# A nanobody against Actinomycetospora GrpE, one change at a time

A cysteine flanked by two acidic residues is the most distinctive feature of the site studied here, a patch of strands and loops on the GrpE protein of Actinomycetospora. The target sequence may represent only one domain of the protein, and the binder is a nanobody of 117 residues. All structures and binding changes described are computational predictions, not experimental observations.

Target sequence: MIAPTAERAALVELCIDLADRLRTTGPGLRARLHRGLADVGVVPVEPDGLPFDGAHHDAVDCEPTTDPARDRTVASTERTGYLDHGHVLRRPEVVVYALETATEEDR

Starting nanobody: QVQLQESGGGLVQAGGSLRLSCKASGILIKDYRMTWYRQAPGKERELVALINPRGQIFTVDSVKGRFTISRDNVQNTVYLEMNNLKPEDTAVYYCNAKFVRYGLDYWGQGTQVTVSS

Folding the sequences together gives this model.
Amino acid sequence: MIAPTAERAALVELCIDLADRLRTTGPGLRARLHRGLADVGVVPVEPDGLPFDGAHHDAVDCEPTTDPARDRTVASTERTGYLDHGHVLRRPEVVVYALETATEEDR
Amino acid sequence: QVQLQESGGGLVQAGGSLRLSCKASGILIKDYRMTWYRQAPGKERELVALINPRGQIFTVDSVKGRFTISRDNVQNTVYLEMNNLKPEDTAVYYCNAKFVRYGLDYWGQGTQVTVSS
Repeated sequence: MIAPTAERAALVELCIDLADRLRTTGPGLRARLHRGLADVGVVPVEPDGLPFDGAHHDAVDCEPTTDPARDRTVASTERTGYLDHGHVLRRPEVVVYALETATEEDR
Repeated sequence: QVQLQESGGGLVQAGGSLRLSCKASGILIKDYRMTWYRQAPGKERELVALINPRGQIFTVDSVKGRFTISRDNVQNTVYLEMNNLKPEDTAVYYCNAKFVRYGLDYWGQGTQVTVSS
């Protein structure tokens, strides 16, 4: 296993940038890129549908819901997170569901 | 030049209350997702609460019912009202502003909150 170097870090960042750009336009290529990153210990984090974890996810917005089962779960990943050998390179940026009660906003 | 200035931290006994303020200059907070984060020694920085430009609020489970985020667009200030404080709430609290979806994050310098038992 090669320890991270400035050159490795730069290539990983480039691959991550490319993966971001391929998100909707090239999902097959993105999947291949993710497999290559995983081979070198860099794994994506896309916690859609999972419980929101404020220590490991960055919420960039919230979406109201009336469905209690969705409350405090990740509605979507807006920017994929990455771990490098378990160390955080980038937290996923997510939209979280926020339960809106049946009453109007209590103020 | 964008600045976020937190204030209102301090030492408080368990069960007590504090109100944190985050005064912004160089941006209009009404256009930004505003967030309070906290970081205790030896722990990961974690999200506490956010308010988006539409005024929608999300608060993490550990502080729900005890902490309330709000904003005053005229004073260009975001608040975190903290009630029923517990020792595990001890942390440096940071204000963050992010332009919707993509954009630069702006961070304040943080304000220390210490809750003694």

Numbering runs sequentially along each chain and follows no antibody scheme. In the starting model, the binder's CDR2 lies along the target strand bearing Cys62, with Leu50 and Phe58 against the cysteine itself. CDR1 touches target Ala59 and Val60, CDR3 pairs with target Glu78 and Glu93, and the framework reaches target Phe52, Arg72 and Arg91. Each step alters the parent, meaning the best design so far, and is compared with it.

## Step 1: Asn52 to Phe

Changing binder Asn52 to Phe, in CDR2, gives a large predicted loss. The asparagine hydrogen-bonds to target Asp61, whereas the variant cannot be placed on the target with confidence. A phenyl ring cannot supply that bond and may be too bulky here. The parent stands.

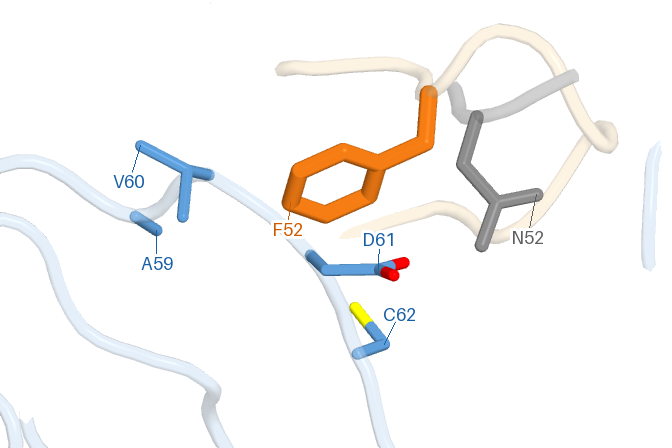
Binder Asn52 to Phe near target Val60, Asp61 and Cys62, with the old side chain gray, the new one orange and the target's residues blue. The close-ups each come from a single predicted structure, whose polar contacts are dashed; some don't hold up in repeat predictions, and the text doesn't count them.

## Step 2: Arg54 to His

With CDR2 Arg54 changed to His, the modelled interface deteriorates sharply. The arginine forms a salt bridge with target Asp61, and no reliable pose emerges for its replacement. Histidine is shorter and mostly uncharged, so it probably suits this acidic strand less well. The change is dropped.

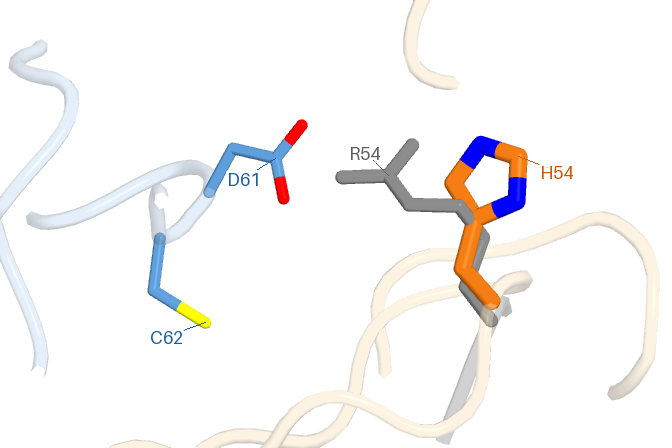
Binder Arg54 to His beside target Asp61 and Cys62.

## Step 3: Asn52 to Met

Changing binder Asn52 to Met leaves the design far behind in the prediction, and it is not kept. Methionine is more flexible than phenylalanine, yet the pose is again uncertain. Neither can donate the side-chain hydrogen bond to target Asp61, which suggests that polarity matters here.

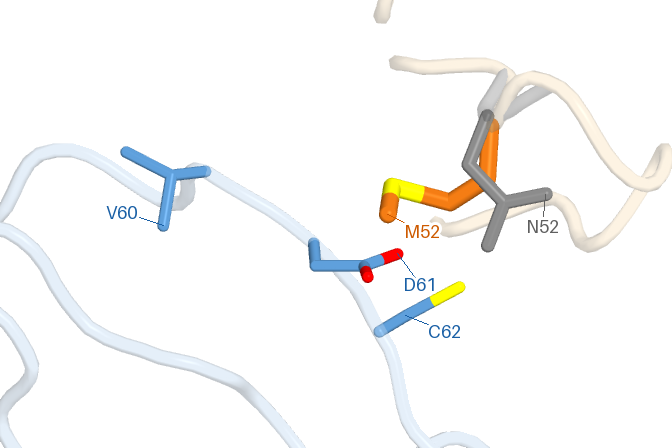
Binder Asn52 to Met, overlaid on the parent's pose, with target Val60, Asp61 and Cys62.

## Step 4: Arg54 to Lys

Binder Arg54 to Lys brings a predicted gain, and this variant becomes the parent. The salt bridge with target Asp61 disappears and the lysine makes no steady contact, so the contacts do not explain the improvement. Lysine does keep the positive charge that histidine largely lacks, and charge near the acidic strand may matter more than a particular bridge.

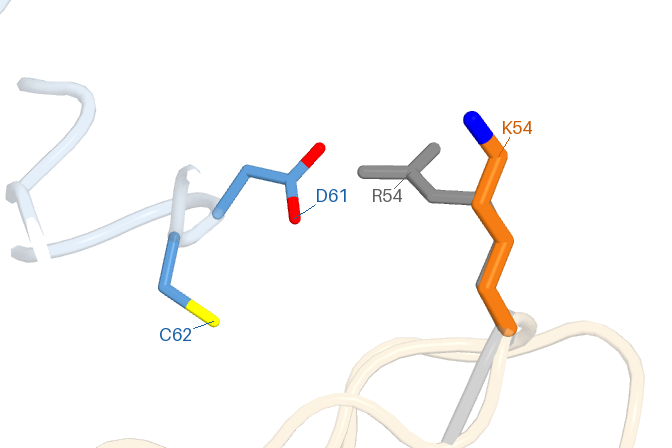
Binder Arg54 to Lys near target Asp61 and Cys62.

## Step 5: Gln56 to Leu

A large predicted loss follows the change of CDR2 Gln56 to Leu, and the parent is retained. The glutamine rests against target Pro64, while the variant has no dependable pose. Leucine is a chemically reasonable neighbour for proline, and the contacts leave the loss unexplained.

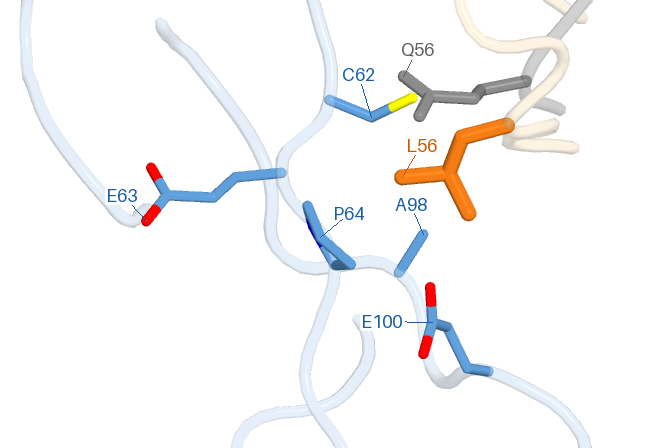
Binder Gln56 to Leu among target Cys62, Glu63, Pro64 and Ala98.

## Step 6: Asn52 to Pro and Arg101 to Phe

Binder Asn52 to Pro, combined with Arg101 to Phe in CDR3, comes out far behind in the prediction. In the parent, Asn52 hydrogen-bonds to target Asp61, while Arg101 lies against target Val60 and Glu78 and forms salt bridges with Asp61 and Glu78. Neither new side chain can make those polar interactions, and the model finds no convincing placement. Either change could be responsible, and both are discarded.

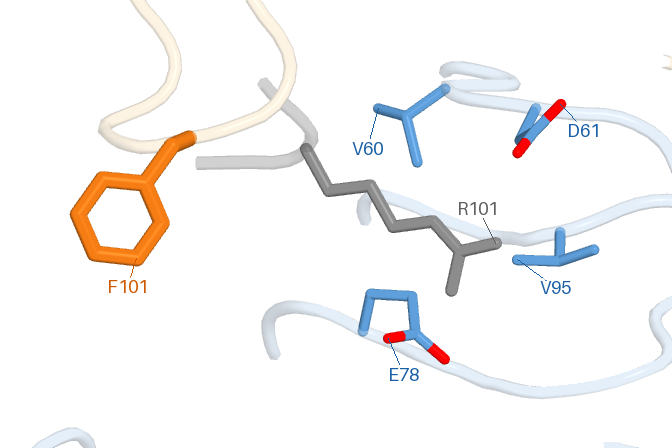
Binder Arg101 to Phe, overlaid on the parent's pose, with target Val60, Asp61, Glu78 and Val95.

## Step 7: Arg33 to Phe

When CDR1 Arg33 is changed to Phe, the modelled interface deteriorates. The arginine touches target Val60 and hydrogen-bonds to the backbone of Ala59. The ring lies against target Val60 and Asp61 but makes no such bond, and binder Lys98 loses its salt bridge to target Glu93. A large nonpolar group seems a poor match for this partly polar spot, and the parent stands.

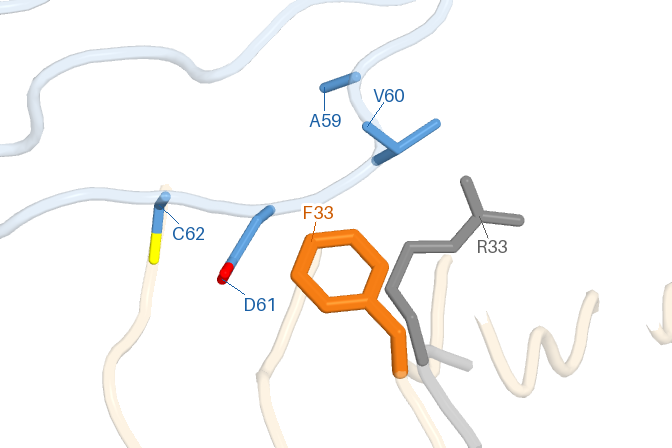
Binder Arg33 to Phe beside target Ala59, Val60 and Asp61.

## Step 8: Arg33 to Lys

Binder Arg33 to Lys produces a predicted loss and is set aside. Lysine keeps the charge, the hydrogen bond to the backbone of target Ala59 and the packing against Val60. The contacts therefore offer no explanation, although they show that preserving these features is not enough.

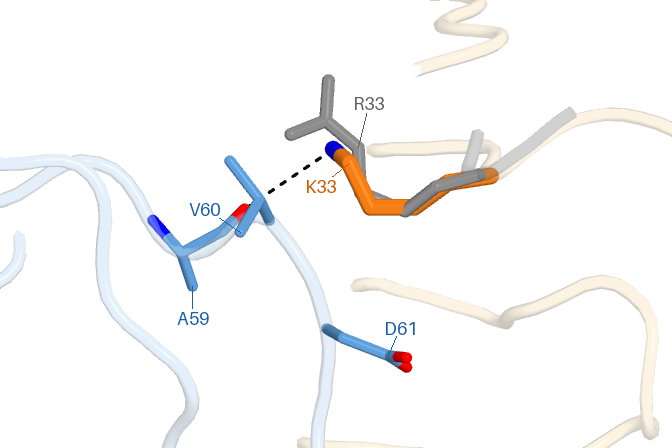
Binder Arg33 to Lys with target Ala59, Val60 and Asp61.

## Step 9: Gln56 to Leu and Val100 to Tyr

Binder Gln56 to Leu, together with Val100 to Tyr in CDR3, improves the modelled interface, and both are carried forward. Where glutamine touched only target Pro64, leucine packs against Cys62, Glu63, Pro64 and Ala98. Binder Asn52 gains a hydrogen bond to the backbone of target Cys62, and binder Arg101 a salt bridge to target Glu63.

Position 100 has no steady target contact as either valine or tyrosine. Yet the leucine alone did badly on this same parent, so its success depends on the tyrosine, perhaps through an effect on the shape of CDR3. Tyrosine alone is untested.

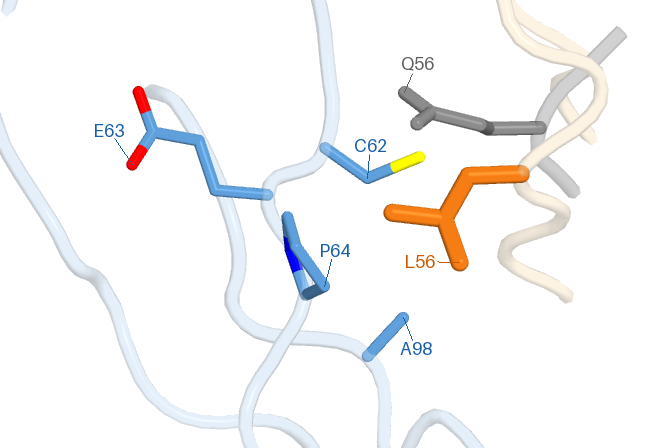
Binder Gln56 to Leu against target Cys62, Glu63, Pro64 and Ala98.

## Step 10: Leu50 to Arg

Changing CDR2 Leu50 to Arg causes a large predicted loss. The leucine sits against target Val60, Asp61 and Cys62, and the variant's pose is unresolved. Despite the nearby acid, a long charged side chain is probably hard to accommodate in this closely packed position. Leucine stays.

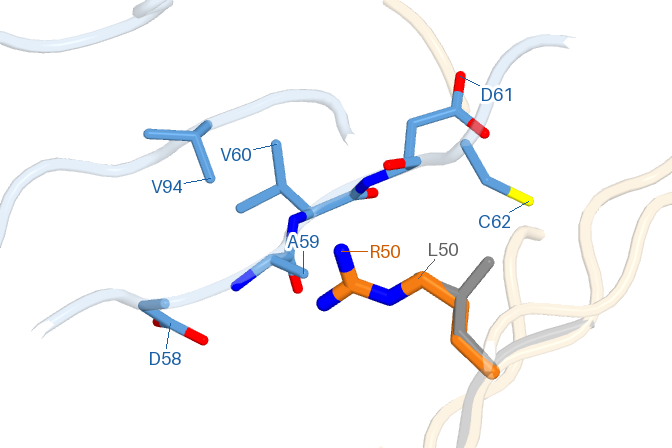
Binder Leu50 to Arg, overlaid on the parent's pose, with target Ala59, Val60, Asp61 and Cys62.

## Step 11: Phe58 to Tyr

With CDR2 Phe58 changed to Tyr, the design falls far behind in the prediction. The phenyl ring nestles among target Phe52, Cys62, Arg72 and Val96, whereas the variant yields no trustworthy pose. This largely nonpolar pocket may lack room or a bonding partner for the added hydroxyl. Phenylalanine is retained.

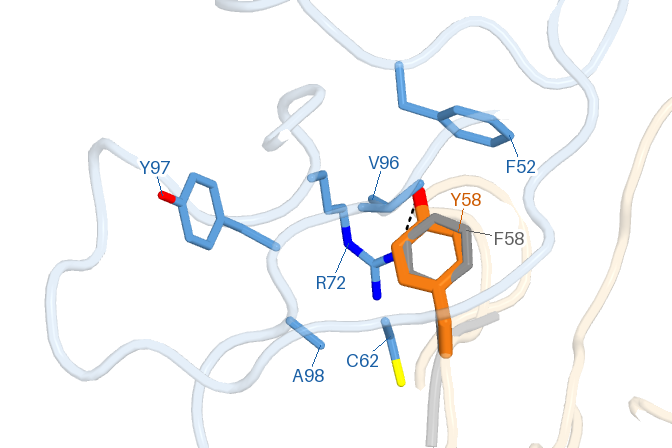
Binder Phe58 to Tyr among target Phe52, Cys62, Arg72 and Val96.

## Step 12: Arg101 to Pro

The modelled interface deteriorates greatly when binder Arg101 is changed to Pro. The arginine packs against target Asp61, Glu78 and Val95 and forms salt bridges with Asp61 and Glu63; proline makes no lasting contact. Lost charge and reach are likely causes, and proline may also distort CDR3. The parent is unchanged.

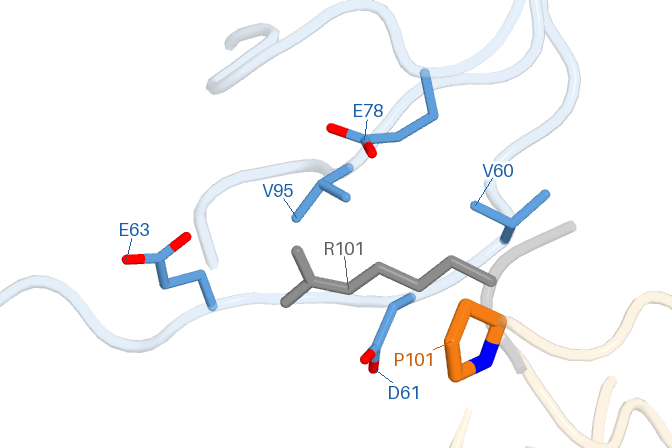
Binder Arg101 to Pro near target Asp61, Glu63, Glu78 and Val95.

## Step 13: Thr59 to Gln and Lys98 to Asn

Changing CDR2 Thr59 to Gln and CDR3 Lys98 to Asn gives a large predicted loss, and neither is kept. Position 59 retains its backbone hydrogen bond to target Arg72, but Asn98 gives up the lysine's packing on target Val60. Binder Leu56 also parts from target Ala98, and binder Arg101 from target Asp61, salt bridge included. The shorter, neutral residue at 98 is a plausible cause, though the two changes cannot be separated.

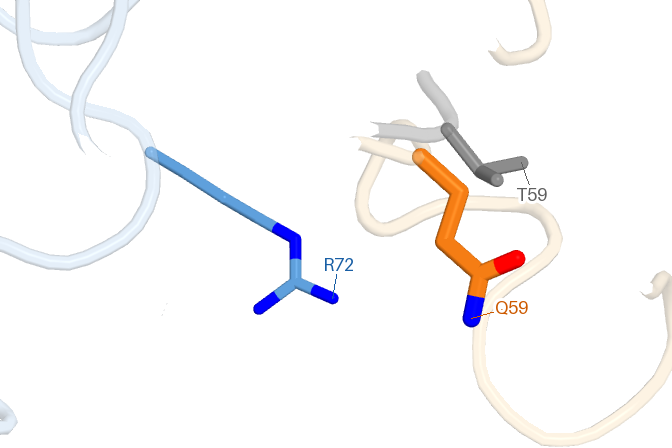
Binder Thr59 to Gln beside target Arg72.

## Step 14: Asn52 to Ile and Thr59 to Gln

Binder Asn52 to Ile, paired with Thr59 to Gln, comes out behind in the prediction. Isoleucine packs on target Cys62 but forfeits the hydrogen bonds to Asp61 and the Cys62 backbone. Gln59 only grazes target Arg72, without the former backbone bond. Elsewhere, binder Val60 meets target Phe52 and binder Lys64 meets target Arg72, while binder Arg101 leaves target Val95. New packing apparently fails to offset the lost bonds, though neither change can be blamed alone. Both are dropped.

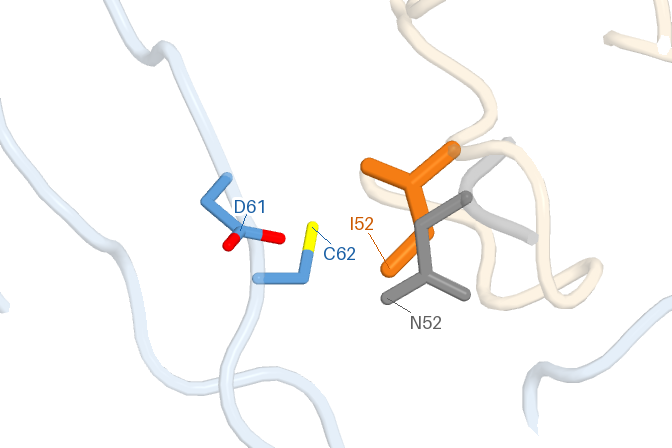
Binder Asn52 to Ile with target Asp61 and Cys62.

## Step 15: Arg33 to Ser

Changing binder Arg33 to Ser yields a predicted gain and a new parent. By now the arginine rests on target Asp61 and forms a salt bridge with it; serine instead hydrogen-bonds to the backbone of target Val60. Binder Tyr100 comes to pack against target Val60 and Glu78, which suggests that the small serine makes room in a way phenylalanine or lysine would not.

The gain comes despite apparent costs. Binder Arg101 loses its packing on target Asp61 and its salt bridges to Asp61 and Glu63, and binder Asp105 approaches the like-charged target Glu93.

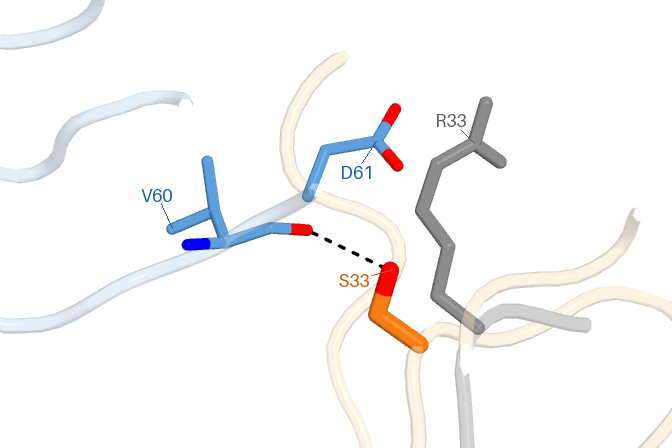
Binder Arg33 to Ser beside target Val60 and Asp61.

## Step 16: Leu56 to Tyr and Thr59 to Ser

Binder Leu56 to Tyr with Thr59 to Ser leaves the prediction essentially level, so the parent remains. Tyrosine touches only target Pro64, where leucine also reached Cys62, Glu63 and Ala98. Serine preserves the backbone hydrogen bond to target Arg72. Both positions seem to allow some variation, although opposing effects could be cancelling.

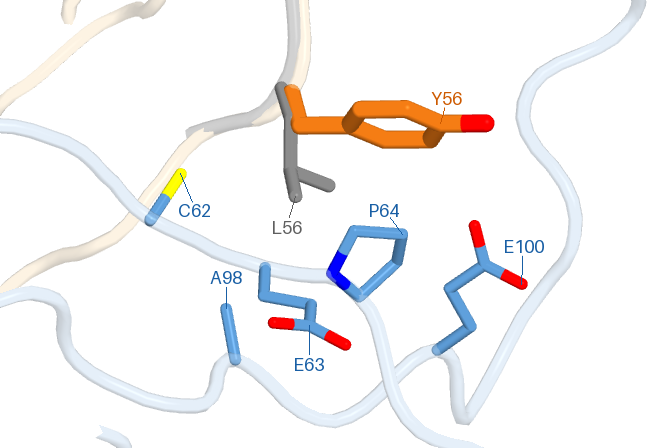
Binder Leu56 to Tyr near target Cys62, Glu63, Pro64 and Ala98.

## The resulting design

The best design comes from step 15 and carries Arg33 to Ser, Arg54 to Lys, Gln56 to Leu and Val100 to Tyr. It comes out far ahead of the starting nanobody in the prediction, and its interface is modelled with confidence.

Final nanobody: QVQLQESGGGLVQAGGSLRLSCKASGILIKDYSMTWYRQAPGKERELVALINPKGLIFTVDSVKGRFTISRDNVQNTVYLEMNNLKPEDTAVYYCNAKFYRYGLDYWGQGTQVTVSS

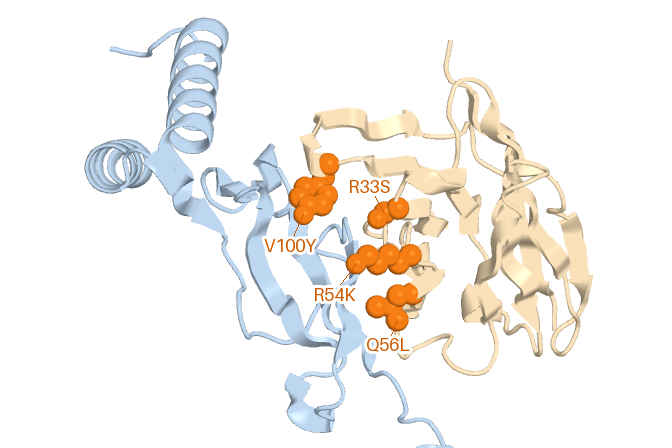
The whole final complex, with the target pale blue, the binder pale orange and the side chains that differ from the start as orange spheres.

## What the target asks of a binder

The predictions favor a close fit of CDR2 around target Cys62. This means nonpolar side chains at binder Leu50 and Phe58, and a compact polar Asn52 bonding to target Asp61 and the Cys62 backbone. Leu56 extends the packing to target Pro64 and Ala98, but is favored only alongside Tyr100. Position 54 does best with lysine among the residues tried.

Around target Val60, the predictions favor a small hydrogen-bonding residue at binder position 33, with Lys98 and Tyr100 supplying packing. Arg101 is worth retaining, although it has no steady contact in the final model. The framework, never varied, also contributes: binder Leu47 packs on target Phe52 and Ala59, and binder Glu44, Arg45 and Asp61 form salt bridges with target Arg91, Asp58 and Arg72, respectively.

The computed results argue against nonpolar residues at binder position 52, arginine at 50, a ring hydroxyl at 58, histidine at 54, phenylalanine or lysine at 33, and proline at 101. They also caution against preserving every salt bridge, since the changes kept at 54 and 33 each give one up.